An arginine near the end of a short helix is the most distinctive residue at this site on molybdenum cofactor guanylyltransferase from Burkholderiales. Its long, charged side chain stands among the alanines, leucines and prolines that make up much of the surface. Our binder is a helical miniprotein of 92 residues. All structures and outcomes here come from computation, and no affinity has been measured.

Target sequence: MAVLERQDLSGLLLAGGEGRRMGGQDKGLLPLHGEPLAAHVLRRLAPQVGRLLVSANRHQPQYLALARALDPQAQVLSDERSLCGGEAFAGPLAGMLAGLLACQTEWLLCTPCDLPALPQDLAARLWAGSQATAGGARPLAFPRDREGRLHPACCLLRRDLAPSLSDYLARGGRRVREWMHSQGAIEVAFEHPQDLRAFANLNHPADLAALQAQPALHAAPPEC

Starting binder: NDIEEKIDEMFERGIELLDEYREAIKSGSDSEDLEKVLEKIKSLLEEVEKEEDEFREENPEEDEETKEIEFLFSLLIYFIKSVISQYNEKNQ

Backbone model:
């Protein structure tokens, strides 16, 4: 089984959501222990990949600054560039397509901006699962947590899926799991105790407050 | 709008200073040259803090637009301080 090297992998932070349940604020920029959520996620994503990408439709200079602190060549992408006849799409698939079109590596690791406890071995575990299938290697993998919940926006994608995703979106498809299953996606179990909080979504202000109380997720800002 | 554009400009300036710092480290610049870049970064931080203070004085109401602008200032300050921290780690 070949090992996926960092230089063969790009990382994409999905920061395009409107955050309606969070009062319309940009969820990736909400503070957790004095740092934006996106900063927490990027710090865990950057060591796993050879290039950082961020899909964002607003606050692009801010996301660029956060990513460039970790990768001097990081880029911010607009979902509008993914470009189904000039119509803007909402949802994670549009950001994924933008990333697939911009990435120069064979593989893309995607993550939502609201997973501050992102596993530091996410790429390695998704890769191992994608390669170890009885029917041959799969081009797409995403986690299943110990409660059986699927987290398809946190996924490993082969770059050559871009035409299929583009076609799906052009036909009006918007359902992440539907498209991913049609491409032979593999579910990878994340059931270790260390994964317990890795995929907890931040859908309401109370979710963020609960994270504030968890020192194990705390990443202190630089001392000033 | 004008204040948001100014904040965006200050982010871009911060990114440029981070790139300048990284280039100085890579090229083996001496401590005097590194201190000059650090002084530019600290000067930017002071400028940002003054702009934030002036904004608060001119906009004492806490409506949604004012909250968004203050949040962008706090993020800019966070970013610049993280750059200063990287410099301090390298000089120890």
């Amino acid at each position: 089984m070949a090992v996926l090297e960092r230089q063969d992998l790009s990382g994409l932070l999905l920061a395009g959501g409107e955050g309606r349940r969070m009062g319309g604020q940009d969820k990736g920029l909400l503070p957790l222990h004095g740092e934006p959520l996106a900063a927490h996620v990027l710090r865990r994503l950057a060591p796993q990949v050879g290039r950082l990408l961020v899909s964002a439709n607003r606050h692009q200079p801010q996301y660029l600054a956060l990513a460039r602190a970790l990768d001097p060549q990081a880029q911010v992408l607009s979902d509008e560039r993914s470009l189904c006849g000039g119509e803007a799409f909402a949802g994670p698939l549009a950001g994924m397509l933008a990333g697939l079109l911009a990435c120069q590596t064979e593989w893309l690791l995607c993550t939502p901006c609201d997973l501050p406890a992102l596993p530091q071995d996410l790429a390695a575990r998704l890769w191992a699962g994608s390669q170890a299938t009885a029917g041959g290697a799969r081009p797409l993998a995403f986690p299943r947590d110990r409660e059986g919940r699927l987290h398809p926006a946190c996924c490993l994608l082969r770059r050559d899926l871009a035409p299929s995703l583009s076609d799906y979106l052009a036909r009006g498809g918007r359902r992440v799991r539907e498209w991913m299953h049609s491409q032979g996606a593999i579910e990878v179990a994340f059931e270790h105790p260390q994964d317990l909080r890795a995929f907890a979504n931040l859908n309401h202000p109370a979710d963020l407050a609960a994270l504030q109380a968890q020192p194990a997720l705390h990443a202190a800002p630089p001392e000033c | 709008n004008d204040i948001e554009e100014k904040i965006d400009e200050m982010f871009e300036r911060g990114i440029e200073l981070l790139d300048e710092y990284r280039e100085a480290i890579k090229s083996g610049s001496d401590s005097e040259d590194l201190e000059k870049v650090l002084e530019k970064i600290k000067s930017l931080l002071e400028e940002v803090e003054k702009e934030e203070d002036e904004f608060r004085e001119e906009n004492p109401e806490e409506d949604e637009e004012t909250k968004e602008i203050e949040f962008l200032f706090s993020l800019l300050i966070y970013f610049i301080k993280s750059v200063i921290s990287q410099y301090n780690e390298k000089n120890q």

At the start, the binder's first helix follows the target from Pro61 to Pro72, using Asp8, Phe11, Ile15 and Arg22. Its third helix brings Glu68, Phe71, Leu72, Leu75, Tyr78 and Phe79 to the neighboring surface, which includes the target's Leu29, Pro36, Gln62 and Ala65. Each mutant is built from, and compared with, the best design so far, which we call the working design.

## Phe71 to Asn

How would you describe the impact of changing the binder's Phe71 to Asn? Strongly positive for binding, most likely. Phe71, in the third helix, rests against the target's Leu29 and Pro31, whereas the smaller, polar Asn only grazes Leu30 and Pro31. The binder's Leu75 also gains contact with the target's Leu66. Perhaps removing the ring lets the helix settle better, though the contacts hardly explain so large a gain. Asn71 joins the working design.

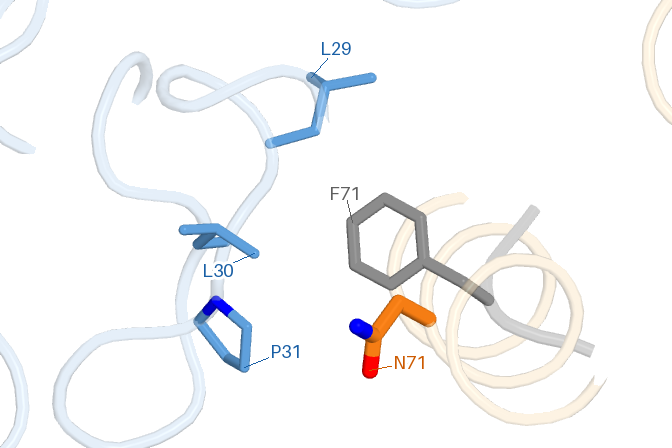
Phe71 to Asn beside the target's Leu29, Leu30 and Pro31, with the old side chain in gray, the new one in orange and target residues in blue. These views use one predicted model apiece and draw its polar contacts as dashes; the text goes by what most predictions agree on, which may be fewer bonds.

## Arg22 to His

Would changing the binder's Arg22 to His be a step backward? Yes, predicted binding worsens. From the first helix, Arg22 hydrogen-bonds to the backbone of the target's Arg68 and Ala69 and leans on Pro72. His keeps only the Pro72 contact. Backbone carbonyls at the end of a helix often lack partners, and His is probably too short to reach these. Arg22 stays.

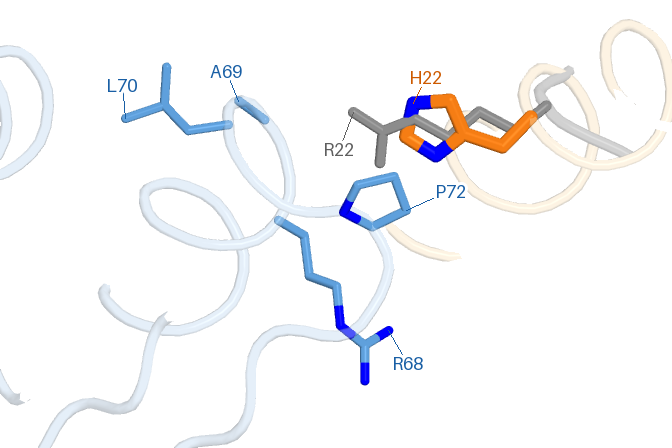
Arg22 to His, with the target's Arg68, Ala69, Leu70 and Pro72.

## Phe79 to Trp

Does changing the binder's Phe79 to Trp leave affinity as it was? No, predicted affinity increases. Phe79, in the third helix, touches the target's Ala65. Trp keeps that contact, reaches Leu66 and hydrogen-bonds to the Ala65 backbone, using a ring NH that Phe lacks. This apparently outweighs the contacts lost by the binder's Leu18, Leu75 and Tyr78 with the target's Arg68, Leu66 and Ala39, respectively. Trp79 is carried forward.

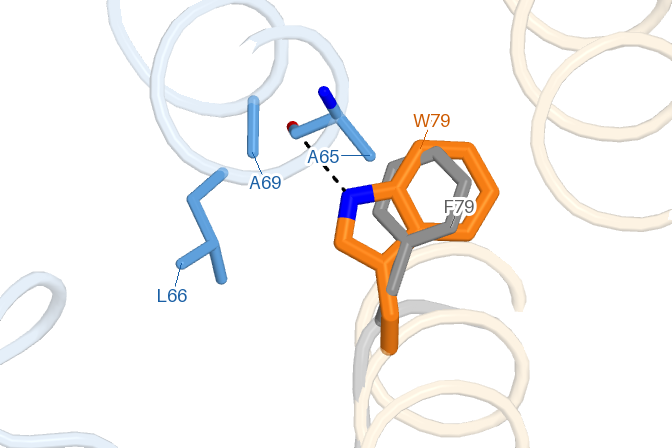
Phe79 to Trp, with the target's Ala65, Leu66 and Ala69.

## Arg22 to His, alongside Trp79

With Trp79 in place, where does the binder's Arg22 to His mutant land relative to the working design? Far below it, by prediction. His again touches the target's Pro72 but loses the backbone hydrogen bonds to Arg68 and Ala69. The new tryptophan evidently cannot stand in for them, so Arg22 remains.

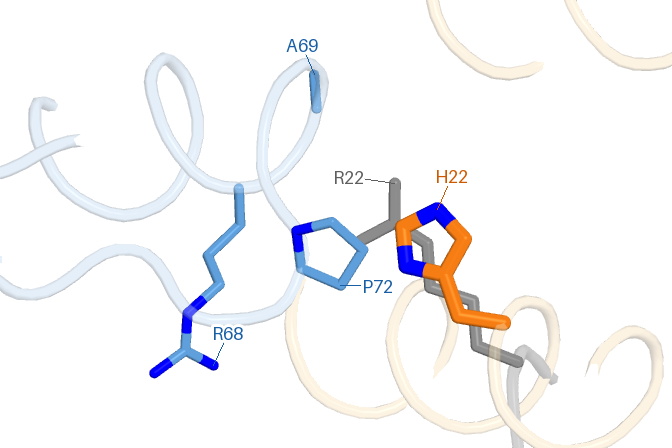
Arg22 to His, with the target's Arg68, Ala69 and Pro72.

## Arg22 to Asn

What impact does changing the binder's Arg22 to Asn have on binding? A strongly negative one, most likely. Asn holds no lasting contact with the target, even at Pro72. Its amide can donate hydrogen bonds, but polarity seems to be of little use here without arginine's length. The mutation is dropped.

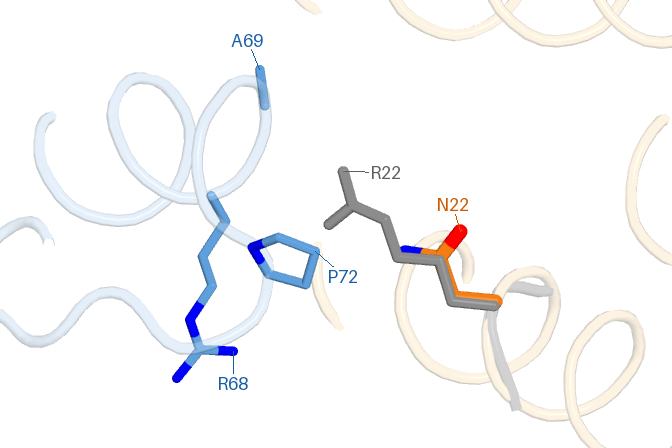
Arg22 to Asn, with the target's Arg68, Ala69 and Pro72.

## Arg22 to Pro

Would changing the binder's Arg22 to Pro set the design back? Yes, computed binding is far worse. The complex cannot be modelled with confidence, so there are no new contacts to read. Proline has no donor to replace arginine's hydrogen bonds, and it may also distort the first helix. We keep Arg22.

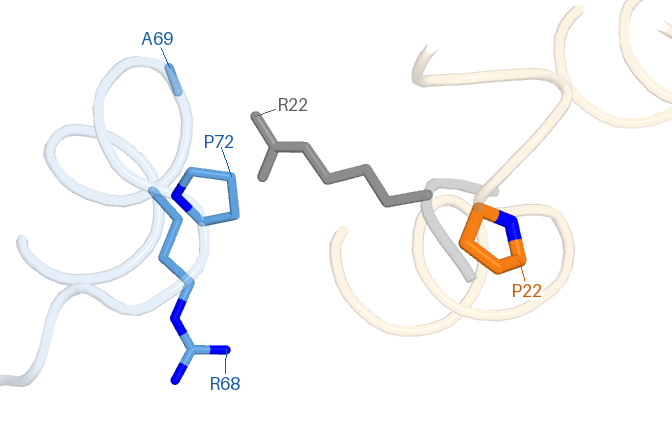
Arg22 to Pro, with the target's Arg68, Ala69 and Pro72.

## Tyr78 to Trp

Is affinity unchanged when the binder's Tyr78 goes to Trp? No, it is predicted to rise. In the third helix, Tyr78 lies against the target's Glu35 and Pro36. Trp keeps both and adds Leu66, so its broader ring plausibly covers more nonpolar surface between the target's loop and helix. Trp78 enters the working design.

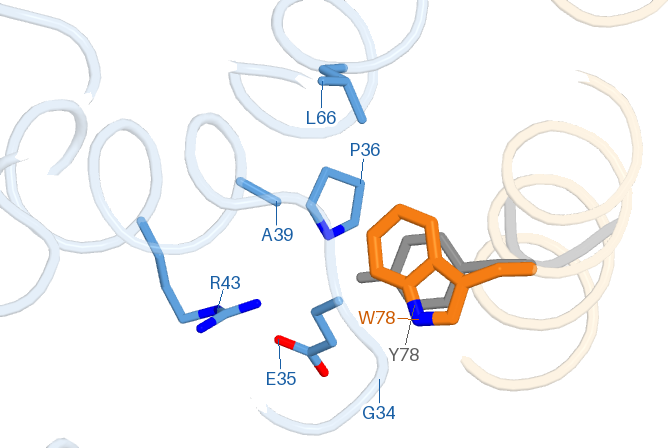
Tyr78 to Trp, with the target's Gly34, Glu35, Pro36, Ala39, Arg43 and Leu66.

## Glu12 to Tyr and Glu89 to Asn

Where does the binder land when Glu12 goes to Tyr and Glu89 to Asn? Above the working design, the prediction says. Glu12, in the first helix, only brushes the target's Pro61, while Tyr sits firmly against it, as aromatic rings often do with proline. Position 89, late in the third helix, has no lasting target contact before or after. The tyrosine offers the more visible explanation, but neither mutation is tested alone, so neither can take the credit. Both are kept.

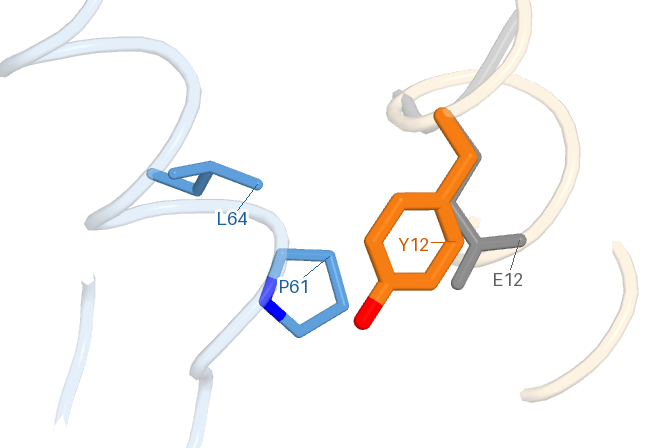
Glu12 to Tyr, with the target's Pro61 and Leu64.

## Leu38 to Ile

How much does changing the binder's Leu38 to Ile affect binding? Negligibly, most likely. The position lies in the second helix, and neither side chain engages the target. Exchanging similar hydrophobic residues there presumably disturbs little. Leu38 stays.

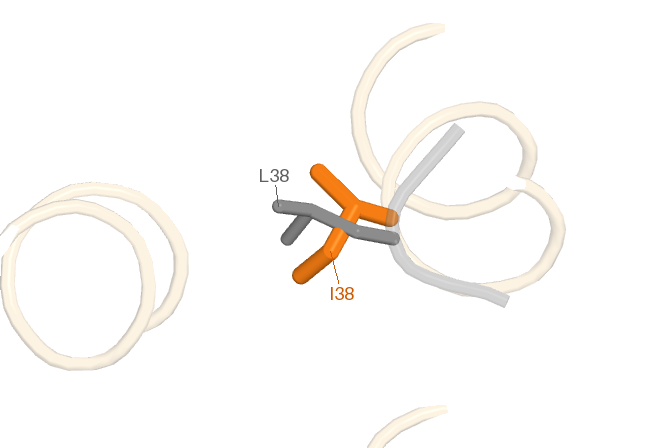
Leu38 to Ile, with no target residue near enough to draw.

## Asn88 to Leu

Would changing the binder's Asn88 to Leu be a step backward? No, in the prediction it is more like standing still. Near the end of the third helix, neither residue keeps in contact with the target, so the added hydrophobic surface appears to have no partner there. Asn88 is retained.

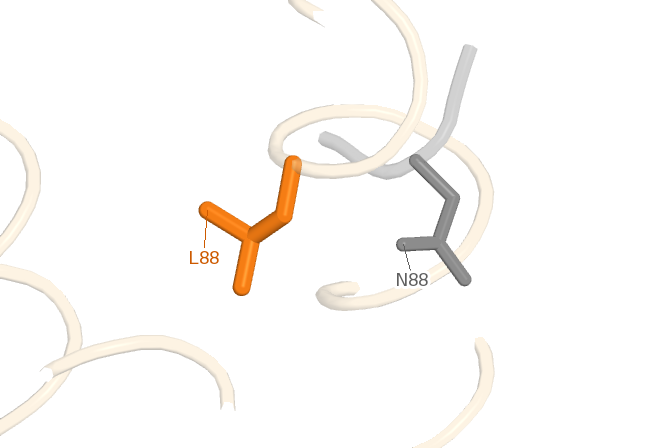
Asn88 to Leu, with the old binder laid onto the new pose and no target residue near enough to draw.

## Asp19 to Glu

Does changing the binder's Asp19 to Glu leave affinity intact? Yes, predicted affinity is about the same. Asp19, in the first helix, forms a salt bridge with the target's Arg68. The longer Glu keeps the charge but loses the bridge and finds no other stable contact. That pairing may contribute little, as is common for salt bridges exposed to water. With nothing gained, Asp19 stays.

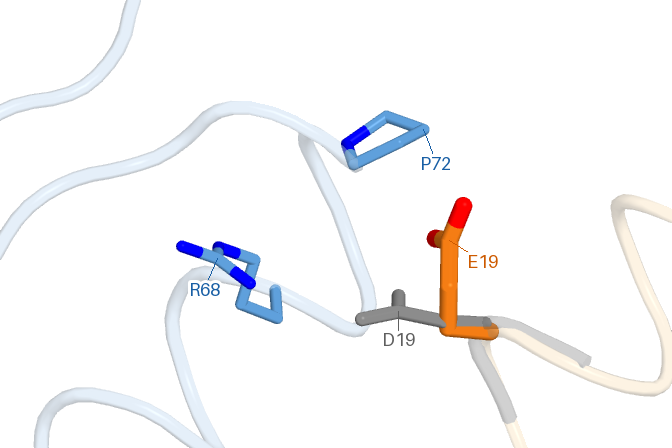
Asp19 to Glu, with the target's Arg68 and Pro72.

## Trp79 to Phe

Where does the binder's Trp79 to Phe mutant land against the working design? Below it in predicted binding. Phe still touches the target's Ala65 but cannot hydrogen-bond to its backbone, and the binder's Trp78 picking up the target's Ala39 does not appear to compensate. This reversal supports the idea that the ring NH matters. Trp79 remains.

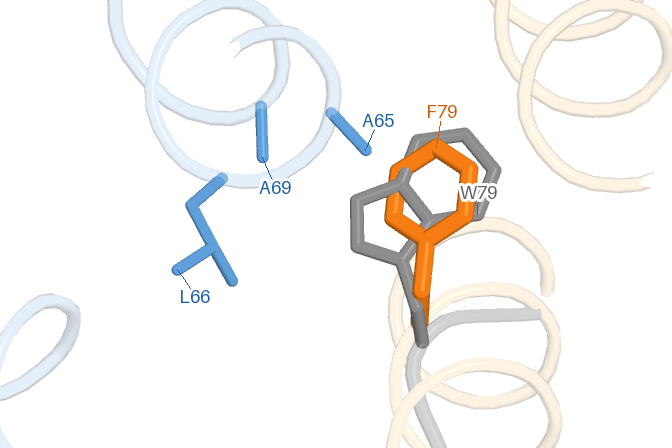
Trp79 to Phe, with the target's Ala65, Leu66 and Ala69.

## Leu18 to Ile and Leu72 to His

How would you describe the impact of changing the binder's Leu18 to Ile and Leu72 to His together? Strongly negative, most likely. In the first helix, Leu18 skims the target's Arg68 and Ala69, and Ile loses that light touch. In the third, Leu72 rests on the target's Gln62, while His meets His59 instead. The binder's Arg22 also loses its hydrogen bond to the target's Ala69 backbone. Either mutation, or both, could be responsible, and neither is kept.

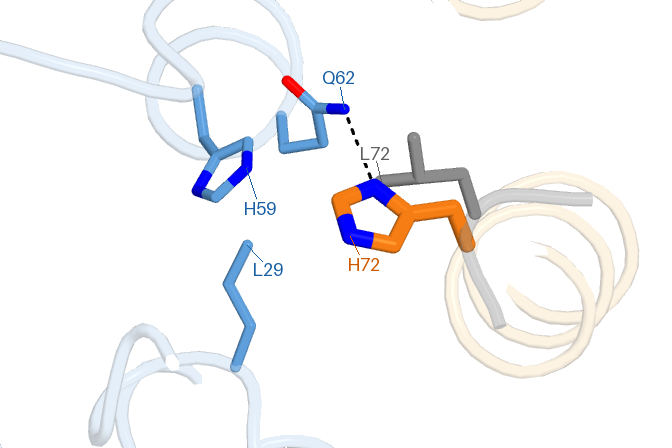
Leu72 to His, with the target's Leu29, His59 and Gln62.

## Trp79 to Leu

Would changing the binder's Trp79 to Leu be a step backward? Yes, modelled binding falls sharply. Leu touches the target's Ala65 without the backbone hydrogen bond, and nearby contacts shift. The binder's Leu72 gains the target's His59, Leu75 trades Leu29 for Leu66, and Trp78 loses Leu66. Since Phe also lacks the hydrogen bond yet costs less, a broad, flat ring probably helps in its own right. We keep Trp79.

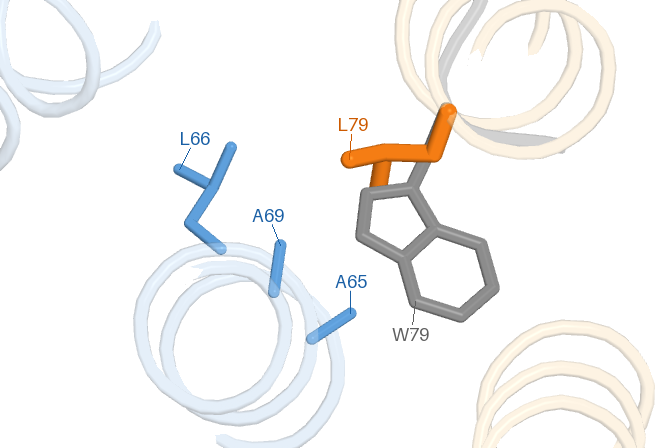
Trp79 to Leu, with the target's Ala65, Leu66 and Ala69.

## Leu18 to Met

Does changing the binder's Leu18 to Met preserve affinity? No, predicted affinity drops. Leu18 lightly touches the target's Arg68 and Ala69, while Met presses more fully against Arg68 alone. The contacts do not explain the loss, although methionine's greater flexibility may carry a cost. Leu18 stays.

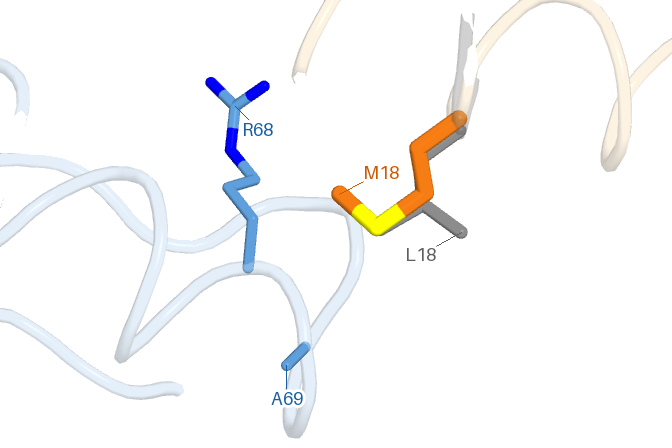
Leu18 to Met, with the target's Arg68 and Ala69.

## What this target wants

The best design carries Glu12 to Tyr, Phe71 to Asn, Tyr78 to Trp, Phe79 to Trp and Glu89 to Asn. Its interface is modelled with confidence, and it is predicted to bind far better than the starting binder.

Final binder: NDIEEKIDEMFYRGIELLDEYREAIKSGSDSEDLEKVLEKIKSLLEEVEKEEDEFREENPEEDEETKEIENLFSLLIWWIKSVISQYNNKNQ

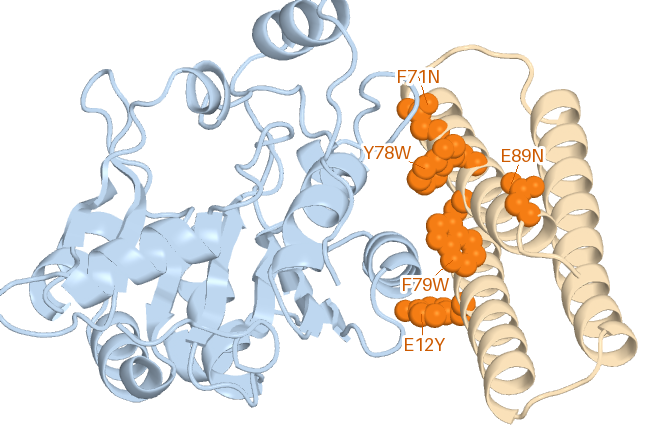
The whole final complex, with the target in pale blue, the binder in pale orange and side chains that differ from the start as orange spheres.

The predictions favor side chains that reach the target's backbone: Arg at binder position 22 for Arg68 and Ala69, and Trp at 79 for Ala65. They also favor Trp at 78, spanning the target's Glu35, Pro36 and Leu66, and the small, polar Asn over Phe at 71. Tyr12 against the target's Pro61 is supported only in combination with Asn89.

The binder's Asp8, Phe11, Ile15 and Leu75 carry much of the remaining interface, with Asp8 hydrogen-bonding to the target's Gln62 and the others supplying nonpolar contact, though none is varied here. The Asp19 salt bridge looks dispensable, and the substitutions at 38 and 88 make little difference.

The predictions argue against His, Asn or Pro at 22, Phe or Leu at 79, Met at 18, and Ile18 combined with His72, so leucine remains the favored choice at both 18 and 72.